Interviewer: How does a small protein grip a site made of strands and loops, where oily side chains need covering and backbone groups need hydrogen-bond partners? That is the problem posed by our target, an acyltransferase from Micrococcales, or possibly one domain of it.

The target sequence is: MHVLAGLQLSGHADVVLGEGVFVNVDCFIDAQADVTIGDHVSLGDHVRLISSTHRDGSSRKRAGALTGRPVSIGSGTWIGSGTTVLPGVNVGAGCVIAAGSMVTEDCEPDSLYAGVPARLKRRLT

The starting design, a 77-residue minibinder, is: MLSFMAKYINILFKLIKLDNSGKSSKKSIKKEIKKYEKEVKNSKDSKTKSAKNFLKVLKKFEKLVDKGKTVTVDDFQ

A model of the two together, with the target as the first chain:
Amino acid sequence: MHVLAGLQLSGHADVVLGEGVFVNVDCFIDAQADVTIGDHVSLGDHVRLISSTHRDGSSRKRAGALTGRPVSIGSGTWIGSGTTVLPGVNVGAGCVIAAGSMVTEDCEPDSLYAGVPARLKRRLT
Amino acid sequence: MLSFMAKYINILFKLIKLDNSGKSSKKSIKKEIKKYEKEVKNSKDSKTKSAKNFLKVLKKFEKLVDKGKTVTVDDFQ
């Protein structure tokens, strides 16, 4: 597998990458909870995998207690440049996530997702 | 570019997180490094160029820890 320059790791939970993973430049993996990346996943440049969030707070301070929700990326998935994956999201195997996407919910396997927020565009074969 | 088998990259990431945690002494981190050195040397892959290169990464990691540096992924690029 290959990891290009600029990868930043934060948090104390596990980051586990499968075989044949490619990490392009300036990616960020925040492991407040576990982040798991399957075999043959390709991350474009400036991809952010975020597992940290806060509980809802009052108007006096909206960022309440720090918490973590794990992120998983299924095997064979291609995540386009500049995509952010939010806490608790499971991206299925064999997905294509278009560049610049904001992935807020789970992605079904073998599917194309795109946009802010990312939505299913079509099935892949 | 950092190019290794997944098992070696995952070891490197574990060591970086251990170093950055603020909960581990230099002695404790060096003990973990030596544990992984032994595992690599005793593996079926021990004679491969990849394994020999990863042992150099572990040796560099130990030197960075001795210097008191907070270790990052880019230290091995």

Designer: Every structure and binding effect here is computed rather than measured. In the starting model, a short binder strand pairs with target M1 and V3. The binder's first helix lies across target L7, L9, V15 and L17, and its tail reaches the target backbone at V3, L4 and G6.

Interviewer: Take that binder as the working design. Should the L2Y+K17T variant be considered a downgrade?

Designer: Yes, a large predicted downgrade. Binder L2 pairs with and rests against target V3, while binder K17 hydrogen-bonds to the backbone of target S10 and G11 and touches A13 and V15. Threonine may be too short for that job, but the variant has no reliable pose to show new contacts.

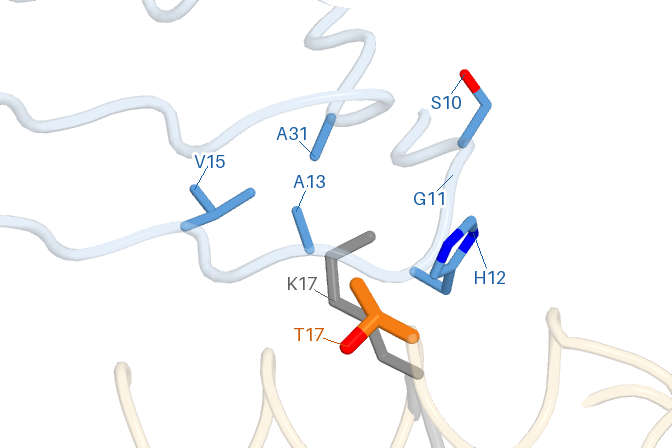
Binder K17T near target S10, G11, A13 and V15, with the old side chain gray, the new one orange and target residues blue. The close-ups each come from a single predicted structure, whose polar contacts are dashed; a bond that most other predictions lack is treated as absent in the text.

Interviewer: Would L2D+K7R be a gain or a loss for binding?

Designer: A heavy predicted loss, with no trustworthy placement. Aspartate would put a charge where leucine covers nonpolar target V3. Binder K7 only grazes target E19, so L2D is the likelier cause, though it is not isolated.

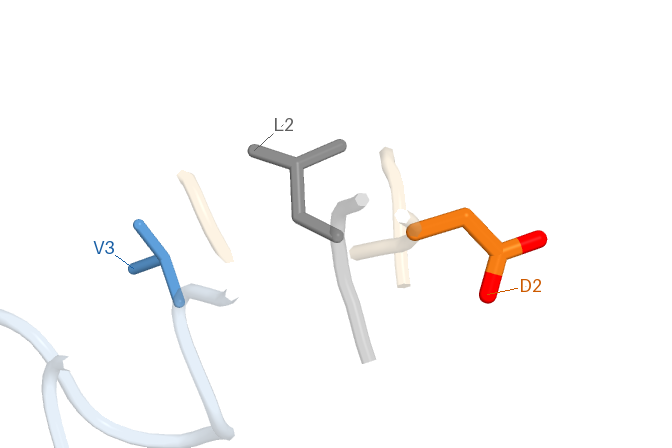
Binder L2D beside target V3.

Interviewer: Rank I9Q+D74Y against the working design: which binds more strongly?

Designer: The working design, by a wide computed margin. Binder I9 rests on target M1, and binder D74 hydrogen-bonds to the backbone of target G6. A polar glutamine and a bulky tyrosine could disturb those contacts, but the new arrangement is uncertain.

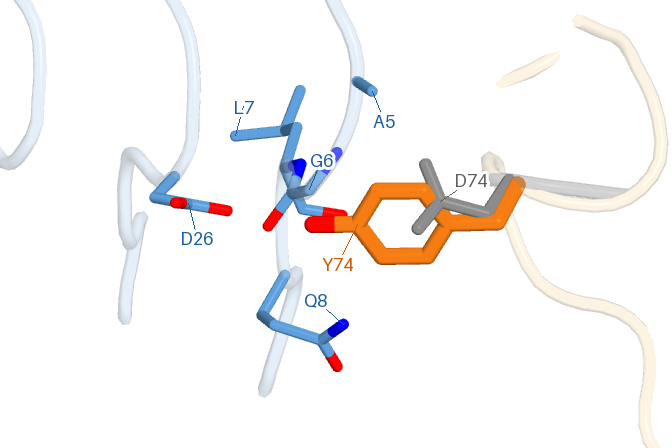
Binder D74Y, laid onto the earlier pose, near target A5, G6 and L7.

Interviewer: Is F4W+F13M a downgrade?

Designer: Yes, a severe one in the prediction. Binder F4 pairs its backbone with target M1, and binder F13 sits among target L7, L9, V15 and L17. Both replacements stay hydrophobic, so shape may matter, but no dependable pose shows which is responsible.

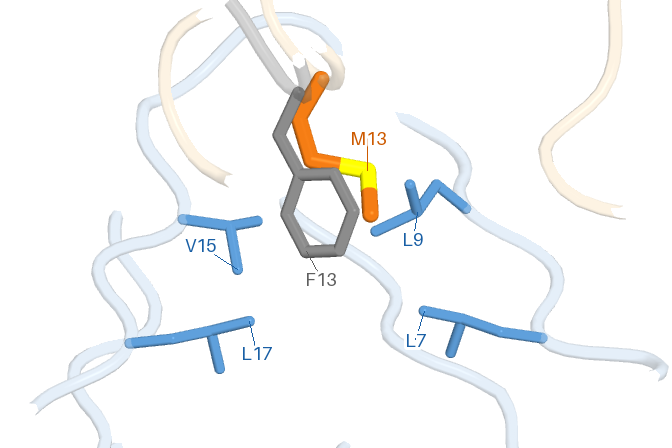
Binder F13M among target L7, L9, V15 and L17.

Interviewer: Does M1I+F13Y bring a gain or a loss?

Designer: A large modelled loss, leaving the docking unresolved. Binder M1 lies against target H2 and L4, where branched isoleucine might fit differently. Tyrosine adds a hydroxyl to a ring in oily surroundings, which could be costly to bury.

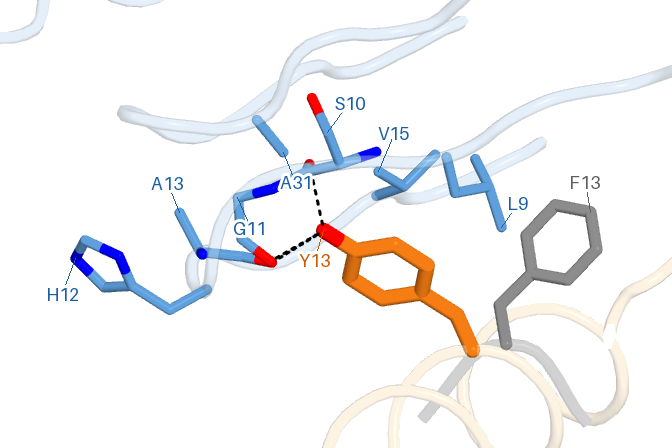
Binder F13Y near target L9, A13 and V15.

Interviewer: Which binds more strongly, A6R+N10G or the working design?

Designer: The working design is predicted to be far stronger. Binder A6 sits close against target G18 and E19, while binder N10 touches target V16 and hydrogen-bonds to the backbone of target L17. Arginine may crowd the interface, and glycine removes the amide and can loosen a helix. Without a credible pose, that remains inference.

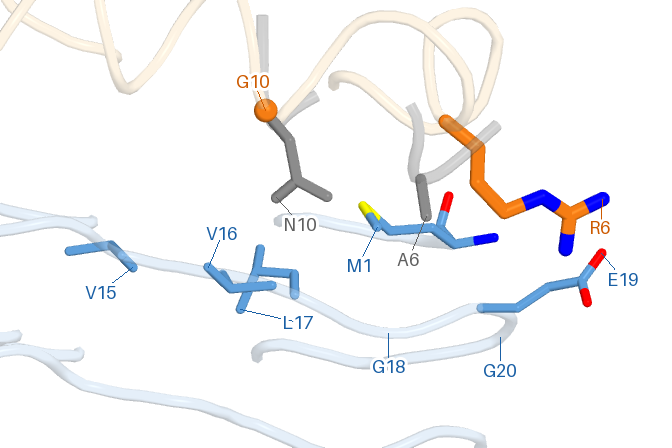
Binder A6R+N10G near target V16, L17, G18 and E19.

Interviewer: Should we count D74I+Q77Y as a downgrade?

Designer: Yes, a steep computed downgrade, with no clear binding position. Binder Q77 hydrogen-bonds to the backbone of target V3 and L4 and touches A5. Replacing it together with binder D74 plausibly undoes the tail's polar attachment.

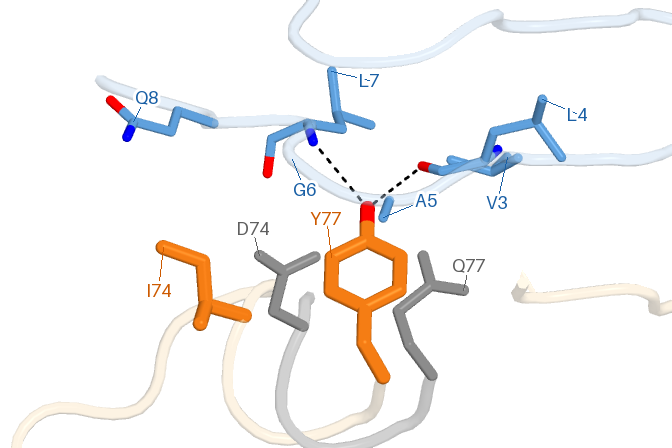
Binder D74I+Q77Y along target V3 through Q8.

Interviewer: Would A6R+N10Y be a gain or a loss?

Designer: A major predicted loss, and the new contacts cannot be trusted. Both side chains grow where the helix approaches target V16 through E19, so crowding is possible. Any attraction between arginine and target E19 appears insufficient.

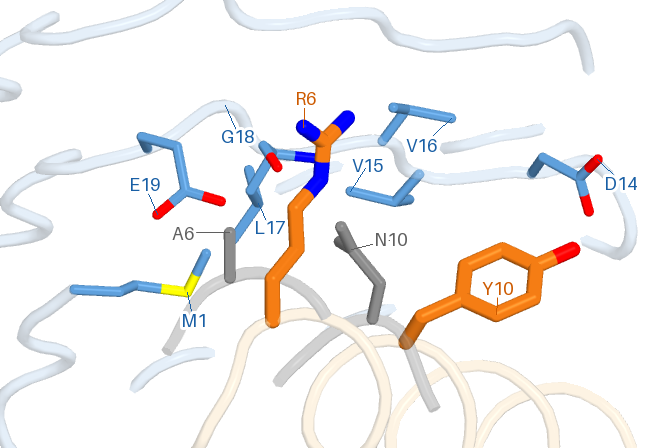
Binder A6R+N10Y near target V16 through E19.

Interviewer: How does M5Y+Q77F rank against the working design?

Designer: Far below it in predicted binding. Binder M5 only brushes target M1 and E19, whereas binder Q77 makes backbone hydrogen bonds that a phenyl ring cannot supply. That suggests trouble at the tail, though the variant cannot be placed reliably.

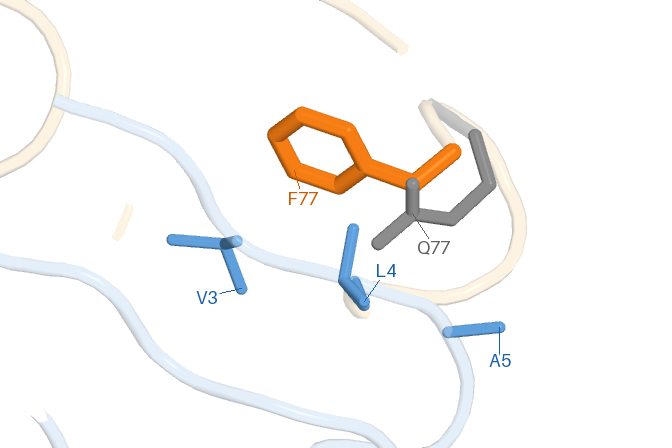
Binder Q77F, laid onto the earlier pose, beside target V3, L4 and A5.

Interviewer: Would F4P+F13Y be a step down?

Designer: Yes, a big modelled step down, with no convincing pose. Proline lacks the backbone NH used in strand pairing, which may break the link to target M1. Tyrosine again brings a hydroxyl to the oily patch, so either could contribute.

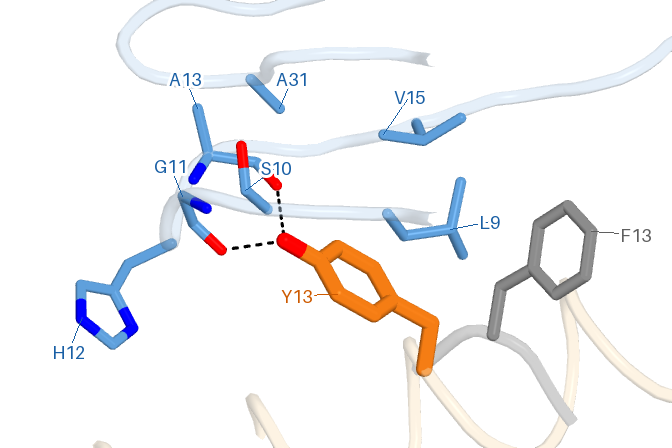
Binder F13Y near target L9, S10 and V15.

Interviewer: Is L2F+K17G a gain or a loss?

Designer: A large computed loss, with the geometry unsettled. Phenylalanine is bulkier than the leucine against target V3, and glycine leaves no side chain to reach target S10, G11, A13 or V15. Poor fit, lost contact or a looser helix could each matter.

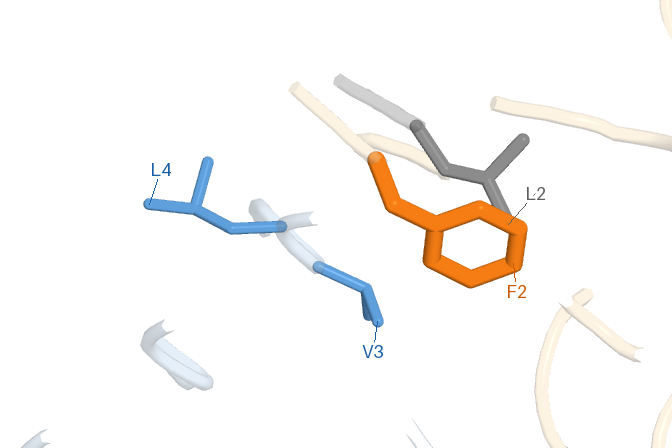
Binder L2F, laid onto the earlier pose, near target V3 and L4.

Interviewer: Between S3V+Q77L and the working design, which is stronger?

Designer: The working design, by far, in the prediction. Binder S3 hydrogen-bonds to target H2, as binder Q77 does to the nearby backbone. Neither new side chain can do that, a possible explanation in the absence of a dependable structure.

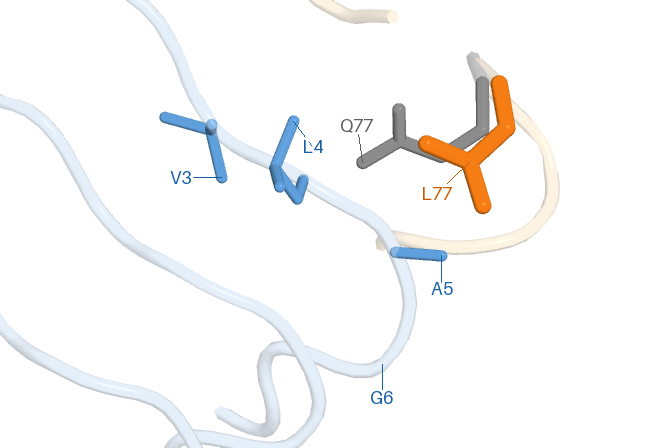
Binder Q77L, laid onto the earlier pose, near target V3 through G6.

Interviewer: Does L2K+Q77I count as a downgrade?

Designer: Yes, a sharp predicted one, again without a reliable placement. Lysine brings charge to the side chain of target V3, and isoleucine offers only hydrocarbon to backbone groups that had glutamine as a partner. Both look chemically mismatched.

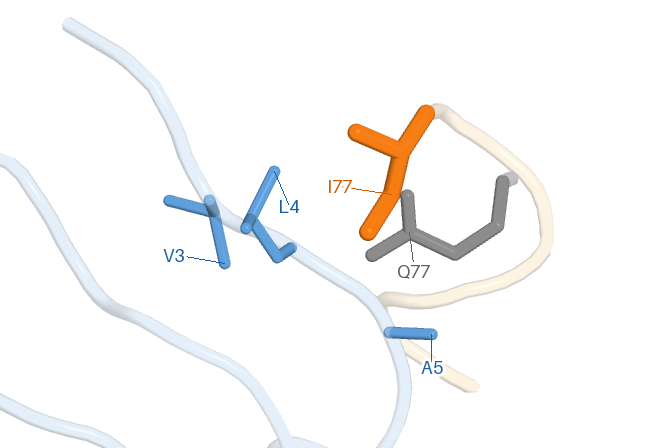
Binder Q77I beside target V3, L4 and A5.

Interviewer: Would binding gain or lose from L2F+M5A?

Designer: It is expected to lose heavily. The ring may suit target V3 less well than leucine, or binder M5 may matter more than its faint contacts suggest. With the pose in doubt, the contacts don't settle it.

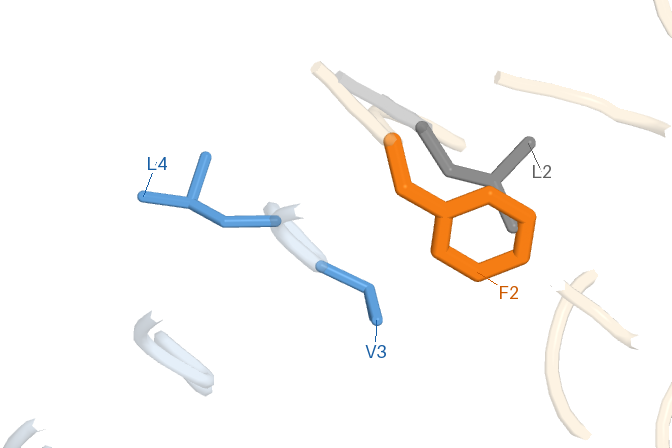
Binder L2F, laid onto the earlier pose, beside target V3 and L4.

Interviewer: Rank F4Y+A6K against the working design.

Designer: The working design, still the starting sequence, is predicted to bind much more strongly. Binder K6 touches target M1, G18 and E19 but lacks alanine's backbone hydrogen bond to E19. Binder Y4 only skims target M1, losing the backbone pairing, and binder S3 loses its bond to target H2. The larger residues may be nudging the strand away.

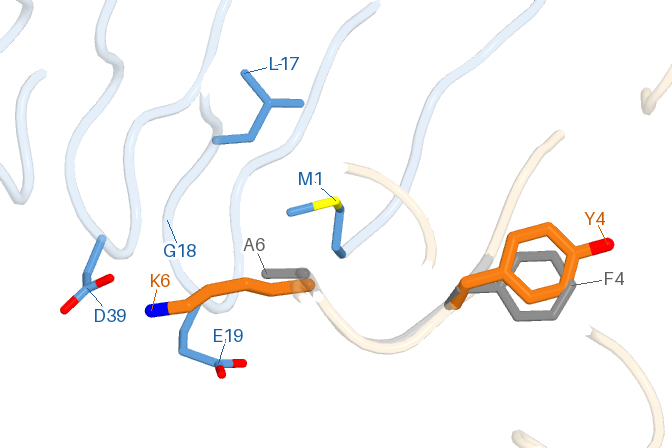
Binder F4Y+A6K near target M1, G18 and E19.

Interviewer: Should M1S+K17L be considered a downgrade?

Designer: No, a predicted upgrade, and both replacements enter the working design. Binder L17 gives up lysine's hydrogen bonds and settles against target L9, S10 and V15, plausibly covering more of the oily patch. Binder S1 only grazes target V3 and L4, where methionine lay on H2 and L4. Meanwhile, binder S3 gains a hydrogen bond to the backbone of target M1 and packing against H2. Either replacement could be helping.

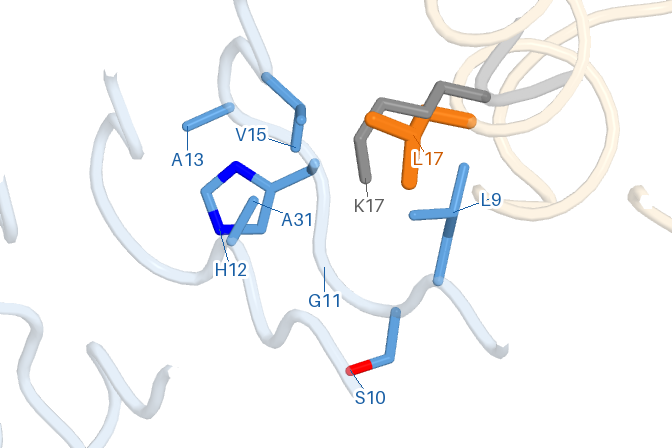
Binder K17L near target L9, S10 and V15.

Interviewer: On that background, would S3H+S50D be a gain or a loss?

Designer: A computed gain, so both are carried forward. Binder H3 lies against target M1 and H2 without serine's hydrogen bonds, and its broader surface may more than compensate. Binder position 50, in the third helix, has no stable target contact before or after, but an indirect contribution cannot be excluded.

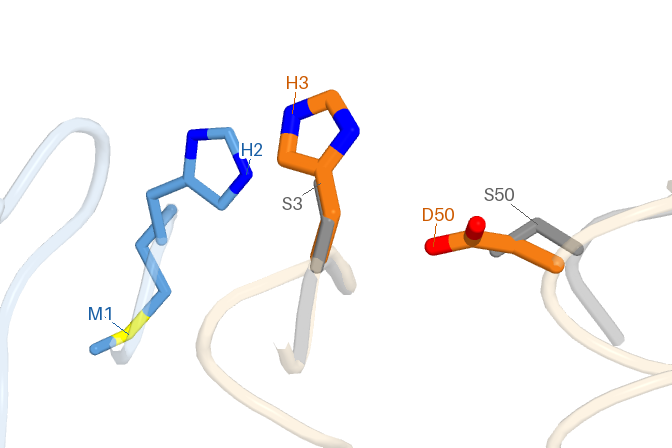
Binder S3H+S50D, with target M1 and H2.

Interviewer: Which binds more strongly, H3S+L17Q or this working design?

Designer: The working design is predicted to, and it stays. Restored binder S3 hydrogen-bonds to and touches target H2. Binder Q17 exchanges leucine's packing for hydrogen bonds to the backbone of target G11 and A13. Binder F13 gains contact with target V15, but binder I16 loses target L9. Taken together, these positions seem to benefit more from packing than from hydrogen bonds.

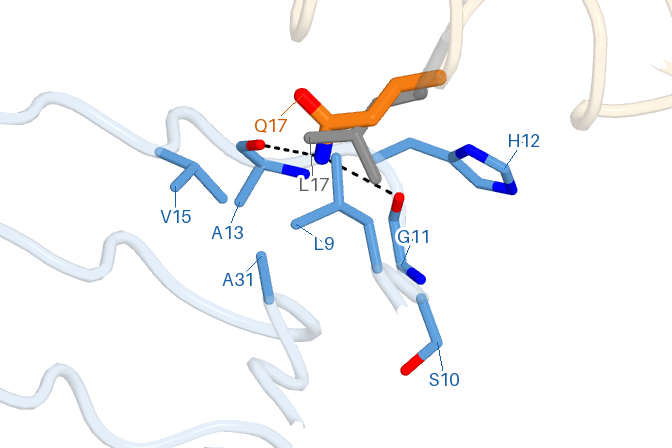
Binder L17Q near target L9, G11, A13 and V15.

Interviewer: Is F13L+N20Q a downgrade?

Designer: No, essentially a lateral move in the prediction, and it is not adopted. Binder L13 keeps target L9 and L17 but loses L7, and binder V73 loses target L9. Binder position 20 stays peripheral, brushing target L9 and now S10. An aromatic ring at position 13 seems dispensable here, though the contacts don't explain why reduced packing costs so little.

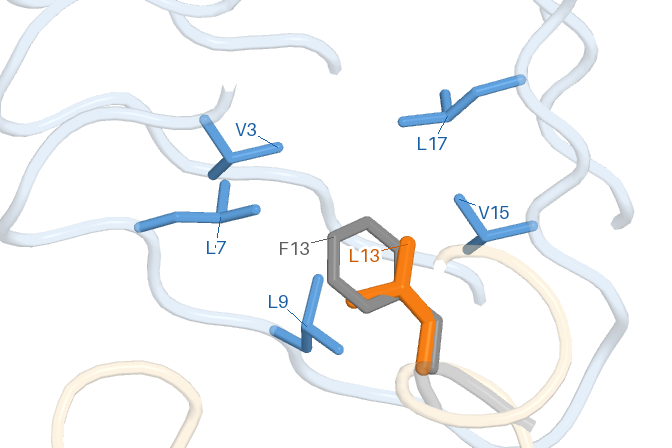
Binder F13L among target L7, L9, V15 and L17.

Interviewer: Which design comes out best overall?

Designer: The one carrying M1S+S3H+K17L+S50D. Its predicted binding is far better than the starting design's, and its interface is modelled with confidence.

Its sequence is: SLHFMAKYINILFKLILLDNSGKSSKKSIKKEIKKYEKEVKNSKDSKTKDAKNFLKVLKKFEKLVDKGKTVTVDDFQ

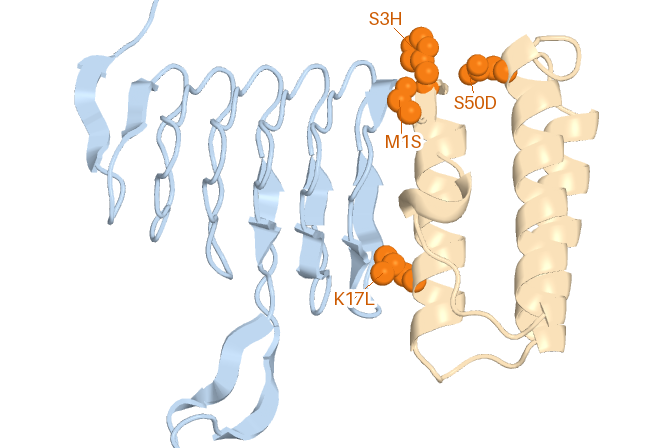
The whole final complex, with the target pale blue, the binder pale orange and the side chains that differ from the start as orange spheres.

Interviewer: So what does this target want from a binder?

Designer: The predictions favor a hydrophobic helix face bordered by hydrogen bonds to the target backbone. Binder F13, I16 and L17, with V73 from the tail, cover target L7, L9, V15 and L17, and leucine also appears acceptable at position 13. Binder L2 and F4 supply strand pairing with target V3 and M1, while binder H3 and I9 add packing on target M1. A small serine serves at position 1, hydrogen-bonding to target H2 and touching L4 in the final model.

They also favor keeping binder A6 small, and keeping polar N10, D74 and Q77 for the target backbone. They disfavor variants with charged or aromatic residues at binder position 2, proline or larger rings at 4, long basic residues at 6, tyrosine or methionine at 13, short or polar residues at 17, or hydrophobic replacements at 74 and 77. Because replacements come in pairs, each warning is provisional. The broad preference is to cover the target's oily side chains while preserving the strand pairing and the tail's hydrogen bonds.